This site asks a binder to cover exposed nonpolar side chains while accommodating the charged residues between them. It lies on an NTP transferase domain-containing protein from Actinomycetota and consists largely of loops, where a tryptophan and a proline sit among lysine, arginine and aspartate. All structures and binding outcomes described here are computed, not measured in a laboratory.

Target sequence: MQVGLILAAGSGSRMGRPKATIEINGERLVDRAVSIFHEAGIKNVYVVLGAWQGSVPDAHVVNNPDWESGMGSSLITGLKSISENPENSEVVISLVDLPGMTAAAIRKISEAPQEIVVGQFAGKPGHPVKFARKHWQPIIESTSGDAGARNYLKWRDDVFLIELRDLATGNDVDTQADLDSFSGQI

Starting minibinder, 74 residues: MKLTKEELYEKIKRIVRFAAYYDGKDIEEYVEVMEKVFEKFTKRKKGEVKDGLYSEELFKELKKELKEAAEKLK

A model of the two together, with the target as the first chain:
Amino acid sequence: MQVGLILAAGSGSRMGRPKATIEINGERLVDRAVSIFHEAGIKNVYVVLGAWQGSVPDAHVVNNPDWESGMGSSLITGLKSISENPENSEVVISLVDLPGMTAAAIRKISEAPQEIVVGQFAGKPGHPVKFARKHWQPIIESTSGDAGARNYLKWRDDVFLIELRDLATGNDVDTQADLDSFSGQI
Amino acid sequence: MKLTKEELYEKIKRIVRFAAYYDGKDIEEYVEVMEKVFEKFTKRKKGEVKDGLYSEELFKELKKELKEAAEKLK
Repeated sequence: MQVGLILAAGSGSRMGRPKATIEINGERLVDRAVSIFHEAGIKNVYVVLGAWQGSVPDAHVVNNPDWESGMGSSLITGLKSISENPENSEVVISLVDLPGMTAAAIRKISEAPQEIVVGQFAGKPGHPVKFARKHWQPIIESTSGDAGARNYLKWRDDVFLIELRDLATGNDVDTQADLDSFSGQI
Repeated sequence: MKLTKEELYEKIKRIVRFAAYYDGKDIEEYVEVMEKVFEKFTKRKKGEVKDGLYSEELFKELKKELKEAAEKLK
């Protein structure tokens, strides 16, 4: 069974408010992210929260009290939580702050047959990322700080890259200017 | 798994470019190191290649040497 994992624990310090709660066209980034996973056919979605600990009604909320240590702790917390259900066999991971992400991009990653799949945008690796279950514990063991899964991914010869530039953009939202550029017409 | 020299080169080049990106390093610098290591490795291992095909073991050895060389660039 495939599950979604959305990393949404950051405080949005450059934005002055938690990124999960930032709105585009009246919709919170966290709700947008969950919605595109559901649209892609991924029914069960986990959301890792930290700085903000609110409600996400259509997802399994996982709270990460160690969110200040970096994205690595949120990834670890999320992977541990999804591991508790033995029926979970693959995870598709995305970030809350990717307003240009689409269901088509998520679906293309999720439907690939390979065990490790990484979305790229004009040759630059990013999200979404898919991992088969066998990789979850090794990722947990190799992840620290803000690295996320990249220490596990580099030098591997079994990472399958999918170009997504025709389906989505991979740009994050870090500043008010970033948000203003997306709020009108995404 | 058995790879021609050309397939080995392309596989290693892809891995090196990916590693350079994640290390936040100059891709061209990593590729230059890769090319030097690849040339020396394939010359040194010529007697271990059967029918122009590199074994899984030779691929793993090459990747290890590339990782060590890349660490010196950090």

Initially, binder helix 1 reaches from target K124 and P125 to the loop carrying K154, W155 and D157, while helix 3 also meets W155 and D157. Each round compares a variant with the parent sequence, meaning the best design so far. All changes are in the binder.

Q: Would A19F+Y21V be expected to bind the target any differently from the parent sequence?

A: Yes, more weakly, by prediction. In the parent's helix 1, A19 rests against target W155, and Y21 touches target K124 and P125, hydrogen bonding to the proline's backbone. The variant cannot be placed reliably, so its contacts are unknown. Phenylalanine may be too bulky at position 19, but the two changes are not separated. Neither is kept.

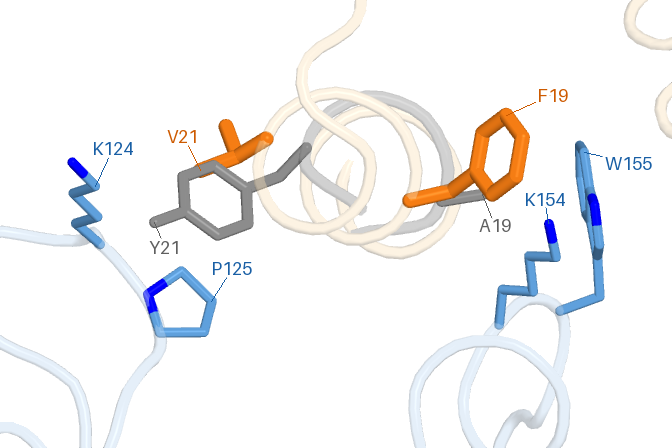
Y21V and A19F near target K124, P125, K154 and W155, with old side chains gray, new ones orange and target residues blue. The close-ups each come from a single predicted structure, whose polar contacts are dashed; the text follows the consensus of the predictions, so the two can differ.

Q: Weaker or stronger in the model: the binder with F59Y+L66K?

A: Weaker, as modelled, so the parent stays. On binder helix 3, F59 lies against target D157 and L66 against target W155. The changes add a hydroxyl to one and make the other charged. Lysine may be costly to bury beside the tryptophan, though no dependable binding geometry is available to support this.

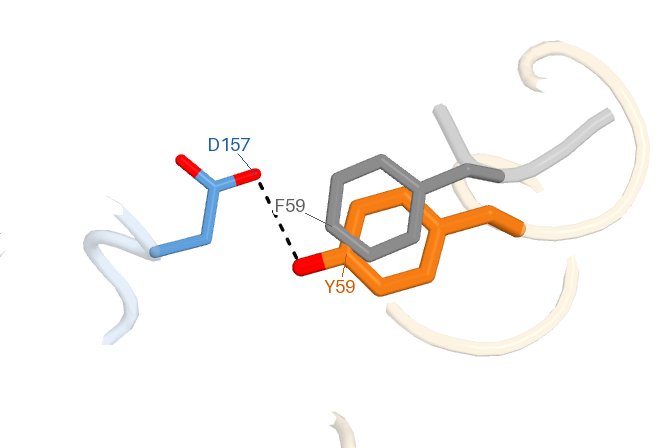
F59Y beside target D157.

Q: Should I prioritize A19L+Y21L when choosing which binders to make?

A: No, deprioritize it; predicted binding falls. Leucine enlarges the small binder residue facing target W155 and replaces the tyrosine that hydrogen bonds to target P125. The new complex is again too uncertain to read. Two larger residues at position 19 have now accompanied a loss, which suggests limited room, although position 21 changes both times.

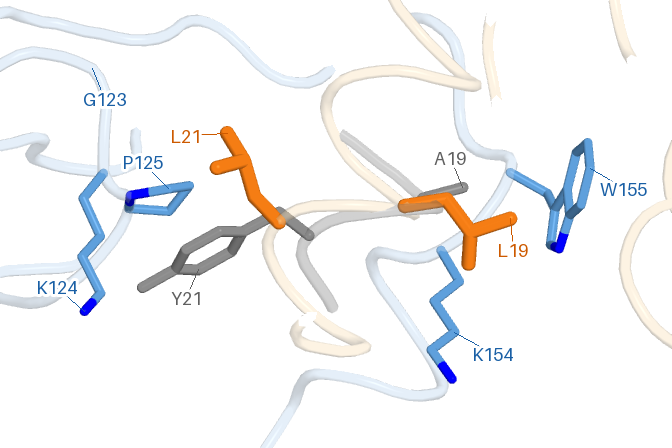
Y21L and A19L with target G123, K124, P125, K154 and W155.

Q: What happens to predicted affinity with F59R+L66V?

A: It falls, and the pair is dropped. Arginine replaces the binder ring beside target D157, and valine shortens the side chain against target W155. An arginine might seem a natural partner for aspartate, but the variant has no trustworthy placement, so contacts cannot explain the result.

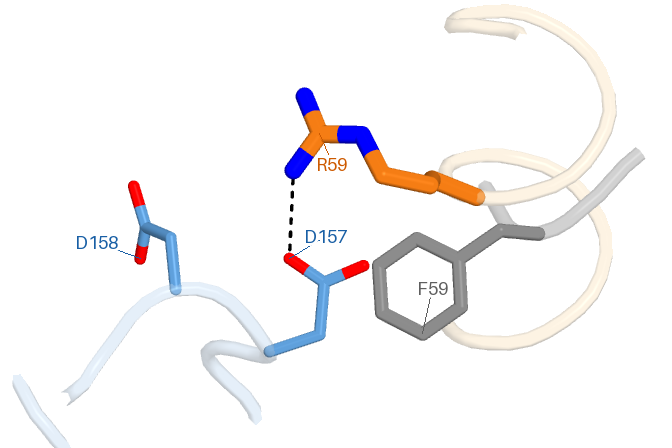
F59R near target D157 and D158, with the old binder laid onto the new pose.

Q: Would I15M alter how strongly the binder is predicted to bind?

A: No, essentially not. Methionine on helix 1 touches target W155 and D157 just as isoleucine does, and binder K63 gains a contact with W155. The position appears to accept either a branched or a flexible nonpolar side chain. The parent sequence keeps I15.

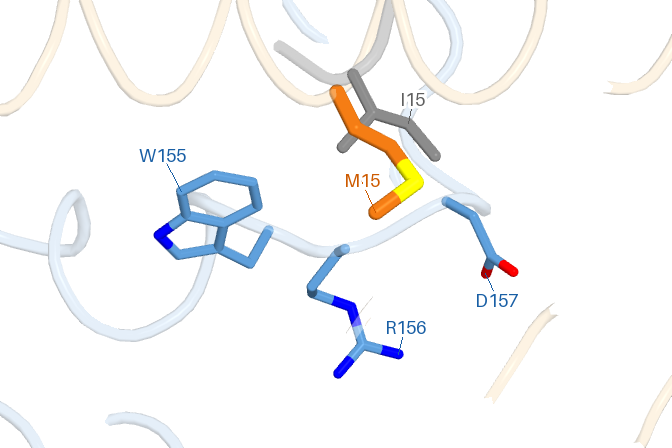
I15M with target W155, R156 and D157.

Q: Is computed binding weaker or stronger with Y21W?

A: Neither. Tryptophan still lies against target K124 and P125 but lacks the tyrosine's hydrogen bond to the P125 backbone. Meanwhile, binder Y22 gains a backbone hydrogen bond with target R150. Either the lost bond matters little or other contacts offset it. Y21 stays.

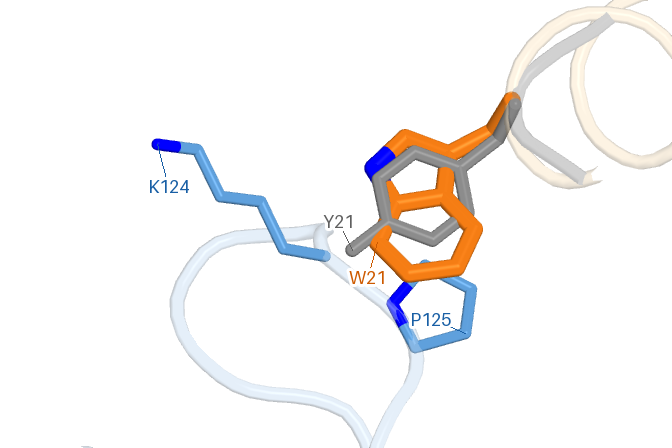
Y21W beside target K124 and P125.

Q: Does K67R deserve priority among binders to make?

A: No particular reason; predicted binding is unchanged. Both residues reach from helix 3 to target W155. Each offers a long chain ending in a positive charge, which plausibly serves equally well beside an aromatic ring. K67 is retained.

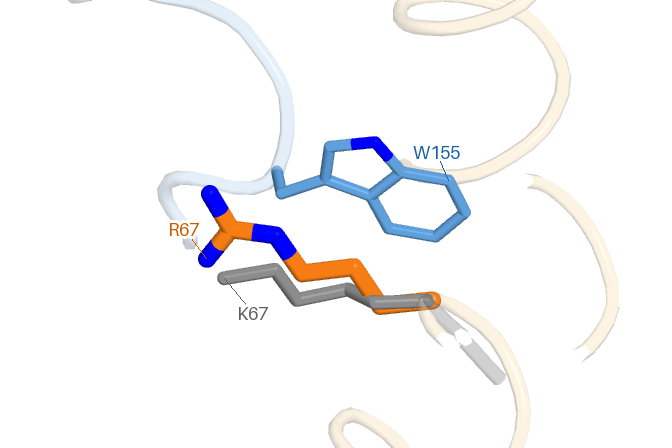
K67R beside target W155.

Q: How does predicted affinity respond to Y21D+L66A?

A: It holds steady. Binder D21 still touches target P125 but gives up the hydrogen bond and the contact with target K124, while binder A66 hardly reaches target W155. Unless opposing effects cancel, neither large side chain is essential. This tolerance at position 21 also points toward position 19 as the trouble in the earlier helix 1 pairs. The parent is unchanged.

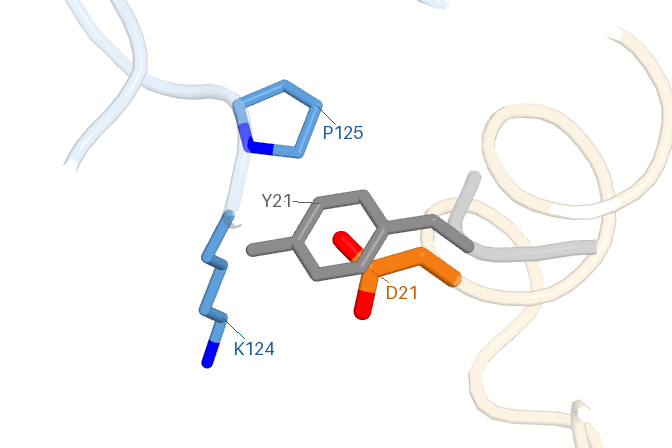
Y21D with target K124 and P125.

Q: Would L66V alone leave modelled binding any different from that of the parent sequence?

A: Yes, the variant is predicted to bind more strongly, and it becomes the parent. Valine keeps the helix 3 contact with target W155, while binder K11 loses its contact with target D157. No added contact explains the gain, but a shorter side chain may let the helix settle more comfortably around the tryptophan. The result also implicates F59R, alone or in combination, in the loss with F59R+L66V.

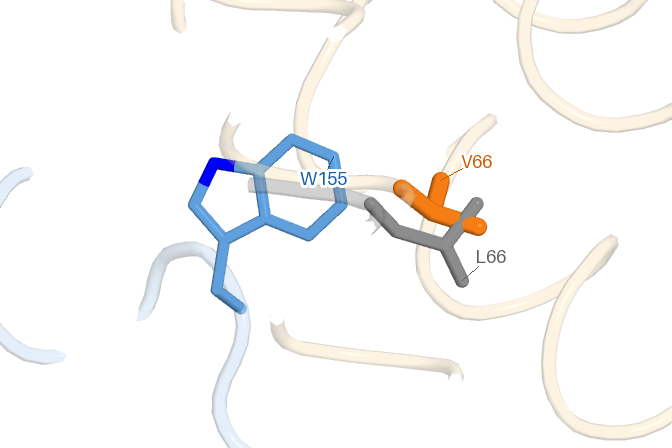
L66V beside target W155.

Q: Weaker or stronger, by prediction: the binder with R14E+D23E?

A: Stronger in the model, and both changes carry forward. On helix 1, R14 has no consistent target partner, whereas E14 lies against target L161. Binder D23 forms a salt bridge with target K154; the longer E23 instead rests along that lysine and hydrogen bonds to target W155. Binder Y30, on helix 2, also comes against W155, while binder Y22 loses contact with K154. Glutamate's reach at position 23 and a less positive helix may both suit this lysine-bearing surface, but their shares are unknown.

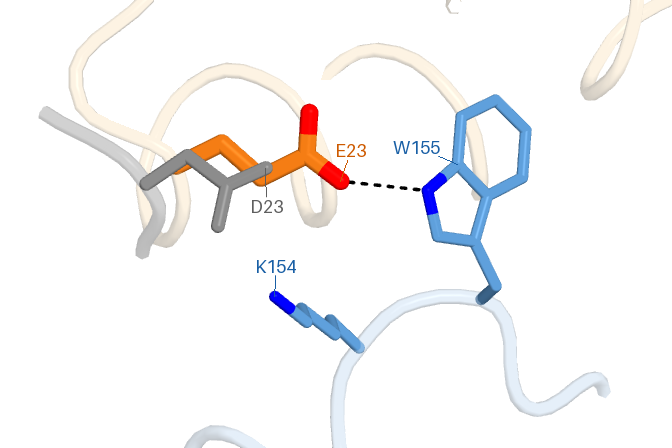
D23E with target K154 and W155.

Q: Should F18Y+Y30Q move up my list of binders to make?

A: No, move it down; expected binding falls. Binder F18 spans target V118, P125, L153, K154, V159 and L161, and tyrosine loses V118 and K154. Binder Q30 does not maintain the contact that Y30 makes with target W155. In addition, binder E23 trades its W155 hydrogen bond for a K154 salt bridge, and binder Y22 leaves P125. A hydroxyl on a mostly nonpolar patch or thinner cover over the tryptophan could be responsible. The parent stays.

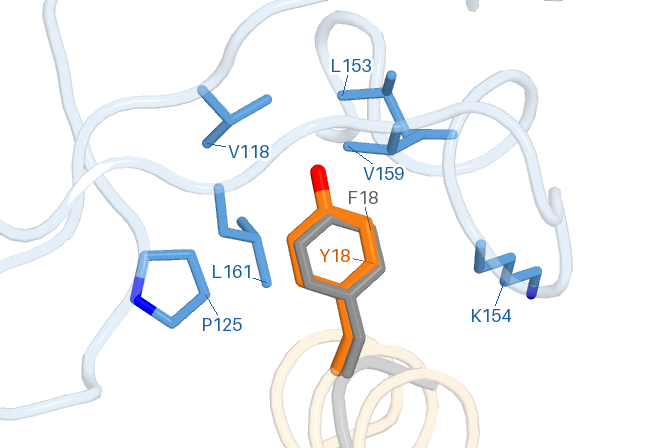
F18Y among target V118, P125, L153, K154, V159 and L161.

Q: What is the effect of Y22V+K63Y on predicted affinity?

A: It falls sharply, and neither change is kept. Binder Y22 covers target P125, R150 and L153, while valine touches only R150 and K154. On helix 3, Y63 retains a hydrogen bond to the backbone of target W155 and leans on that residue, but forfeits the lysine's salt bridge with target D157. Binder E23 also loses its hydrogen bond to W155. Uncovering the proline and leucine is a plausible cost, though this round does not isolate it.

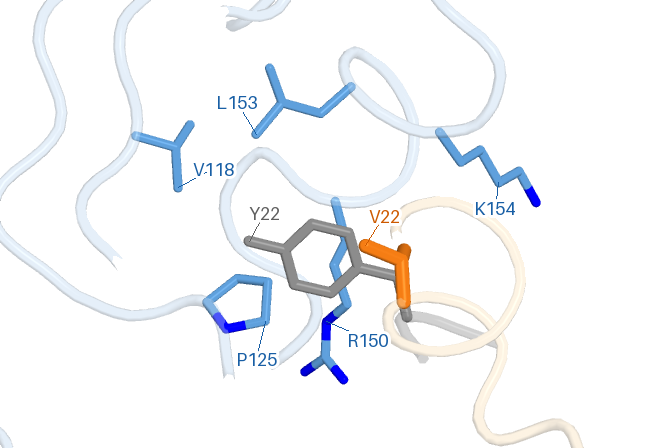
Y22V with target V118, P125, R150, L153 and K154.

Q: Would I27V+K63L make any difference to computed binding?

A: Yes, computed binding is stronger, and this variant becomes the parent sequence. Binder position 27, on helix 2, has no lasting target contact before or after. L63 exchanges the lysine's backbone hydrogen bond to target W155 and salt bridge with target D157 for nonpolar contact with W155. Binder K60 now pairs with D157. The binder may therefore gain cover over the tryptophan while still satisfying the aspartate, although an indirect contribution from V27 remains possible.

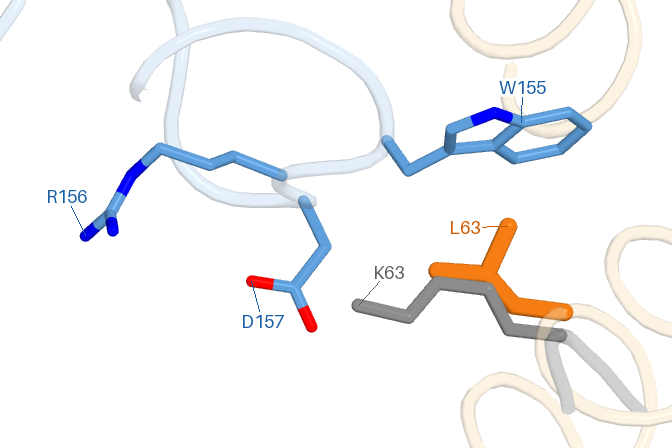
K63L with target W155, R156 and D157.

Q: Is the binder with F18V+V66A predicted to be weaker or stronger?

A: Much stronger, by prediction, and both changes are adopted. Binder V18 keeps only target P125 and L161 from the phenylalanine's broad footprint, and binder A66 just grazes target W155, which valine contacts fully. These shrinking contacts do not explain so large a gain. Smaller side chains may let helices 1 and 3 seat with less strain, but neither change can be credited alone.

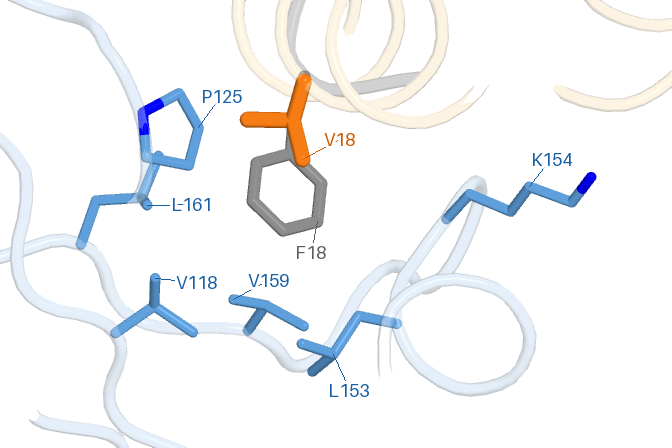
F18V among target V118, P125, L153, K154, V159 and L161.

Q: Should I favor R17N+A66F when picking binders to make?

A: No, set it aside; predicted binding drops steeply. On helix 1, R17 only brushes target G123, and asparagine has no regular partner. Binder F66 restores the contact with target W155 that alanine nearly lacks. Touching the tryptophan is evidently not enough, and crowding by the large ring would fit the earlier benefit of shortening this position. The loss of R17 could also matter.

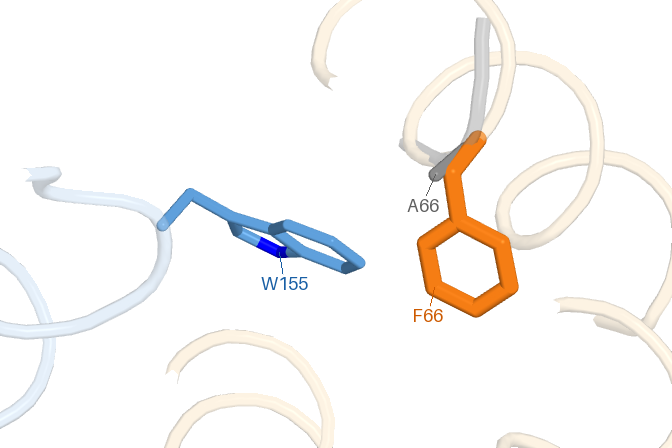
A66F beside target W155.

Q: How does Y22W+E23W affect predicted affinity?

A: It falls a long way, so the parent stands. Binder W22 touches the same target residues as tyrosine: P125, R150, L153 and K154. Binder W23 lies against target K154 and W155 but loses the glutamate's salt bridge to the former and hydrogen bond to the latter. Binder Y30 also leaves W155, and new hydrogen bonds from binder R17 to target Q120 and the G123 backbone do not compensate. Lost polar pairing and the bulk of adjacent tryptophans are both plausible causes.

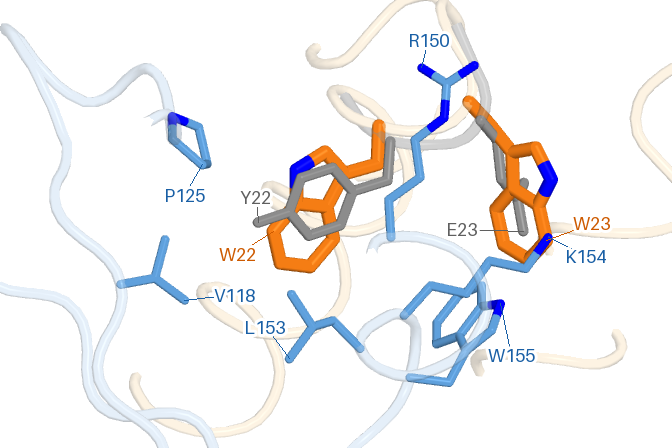
Y22W and E23W with target V118, P125, R150, L153, K154 and W155.

The best design overall carries R14E+F18V+D23E+I27V+K63L+L66A relative to the start. It is predicted to bind far more strongly, and its interface is modelled with confidence.

Final sequence: MKLTKEELYEKIKEIVRVAAYYEGKDVEEYVEVMEKVFEKFTKRKKGEVKDGLYSEELFKELLKEAKEAAEKLK

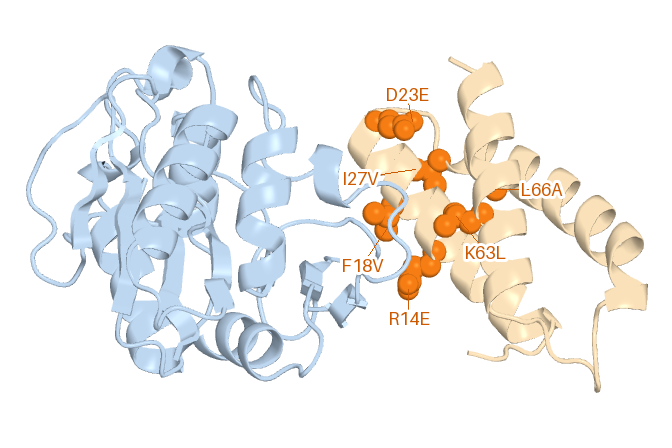
The whole final complex, with the target pale blue, the binder pale orange and side chains that differ from the start as orange spheres.

The predictions favor a binder that surrounds target W155 without crowding it. Binder I15, V16, A19, Y30, L63, K67 and A70 supply that cover, with methionine tolerated at 15 and arginine at 67. Position 66 does best small and nonpolar, and L66V is the only gain traced to a single change. Around target P125, the favored binder has a compact V18 and an aromatic Y22, while position 21 is more forgiving. Binder E14 joins V18 against target L161.

The favored design also pairs the charges flanking the tryptophan: binder E23 meets target K154 and hydrogen bonds to W155, and binder K60 meets target D157, with binder F59 alongside. The predictions argue against bulky residues at binder positions 19, 23 and 66, lysine at 66, tyrosine at 18, and replacing Y22, Y30 or F59. Each of those cautions rests on paired changes, so it is firmer for the combination than for any one residue.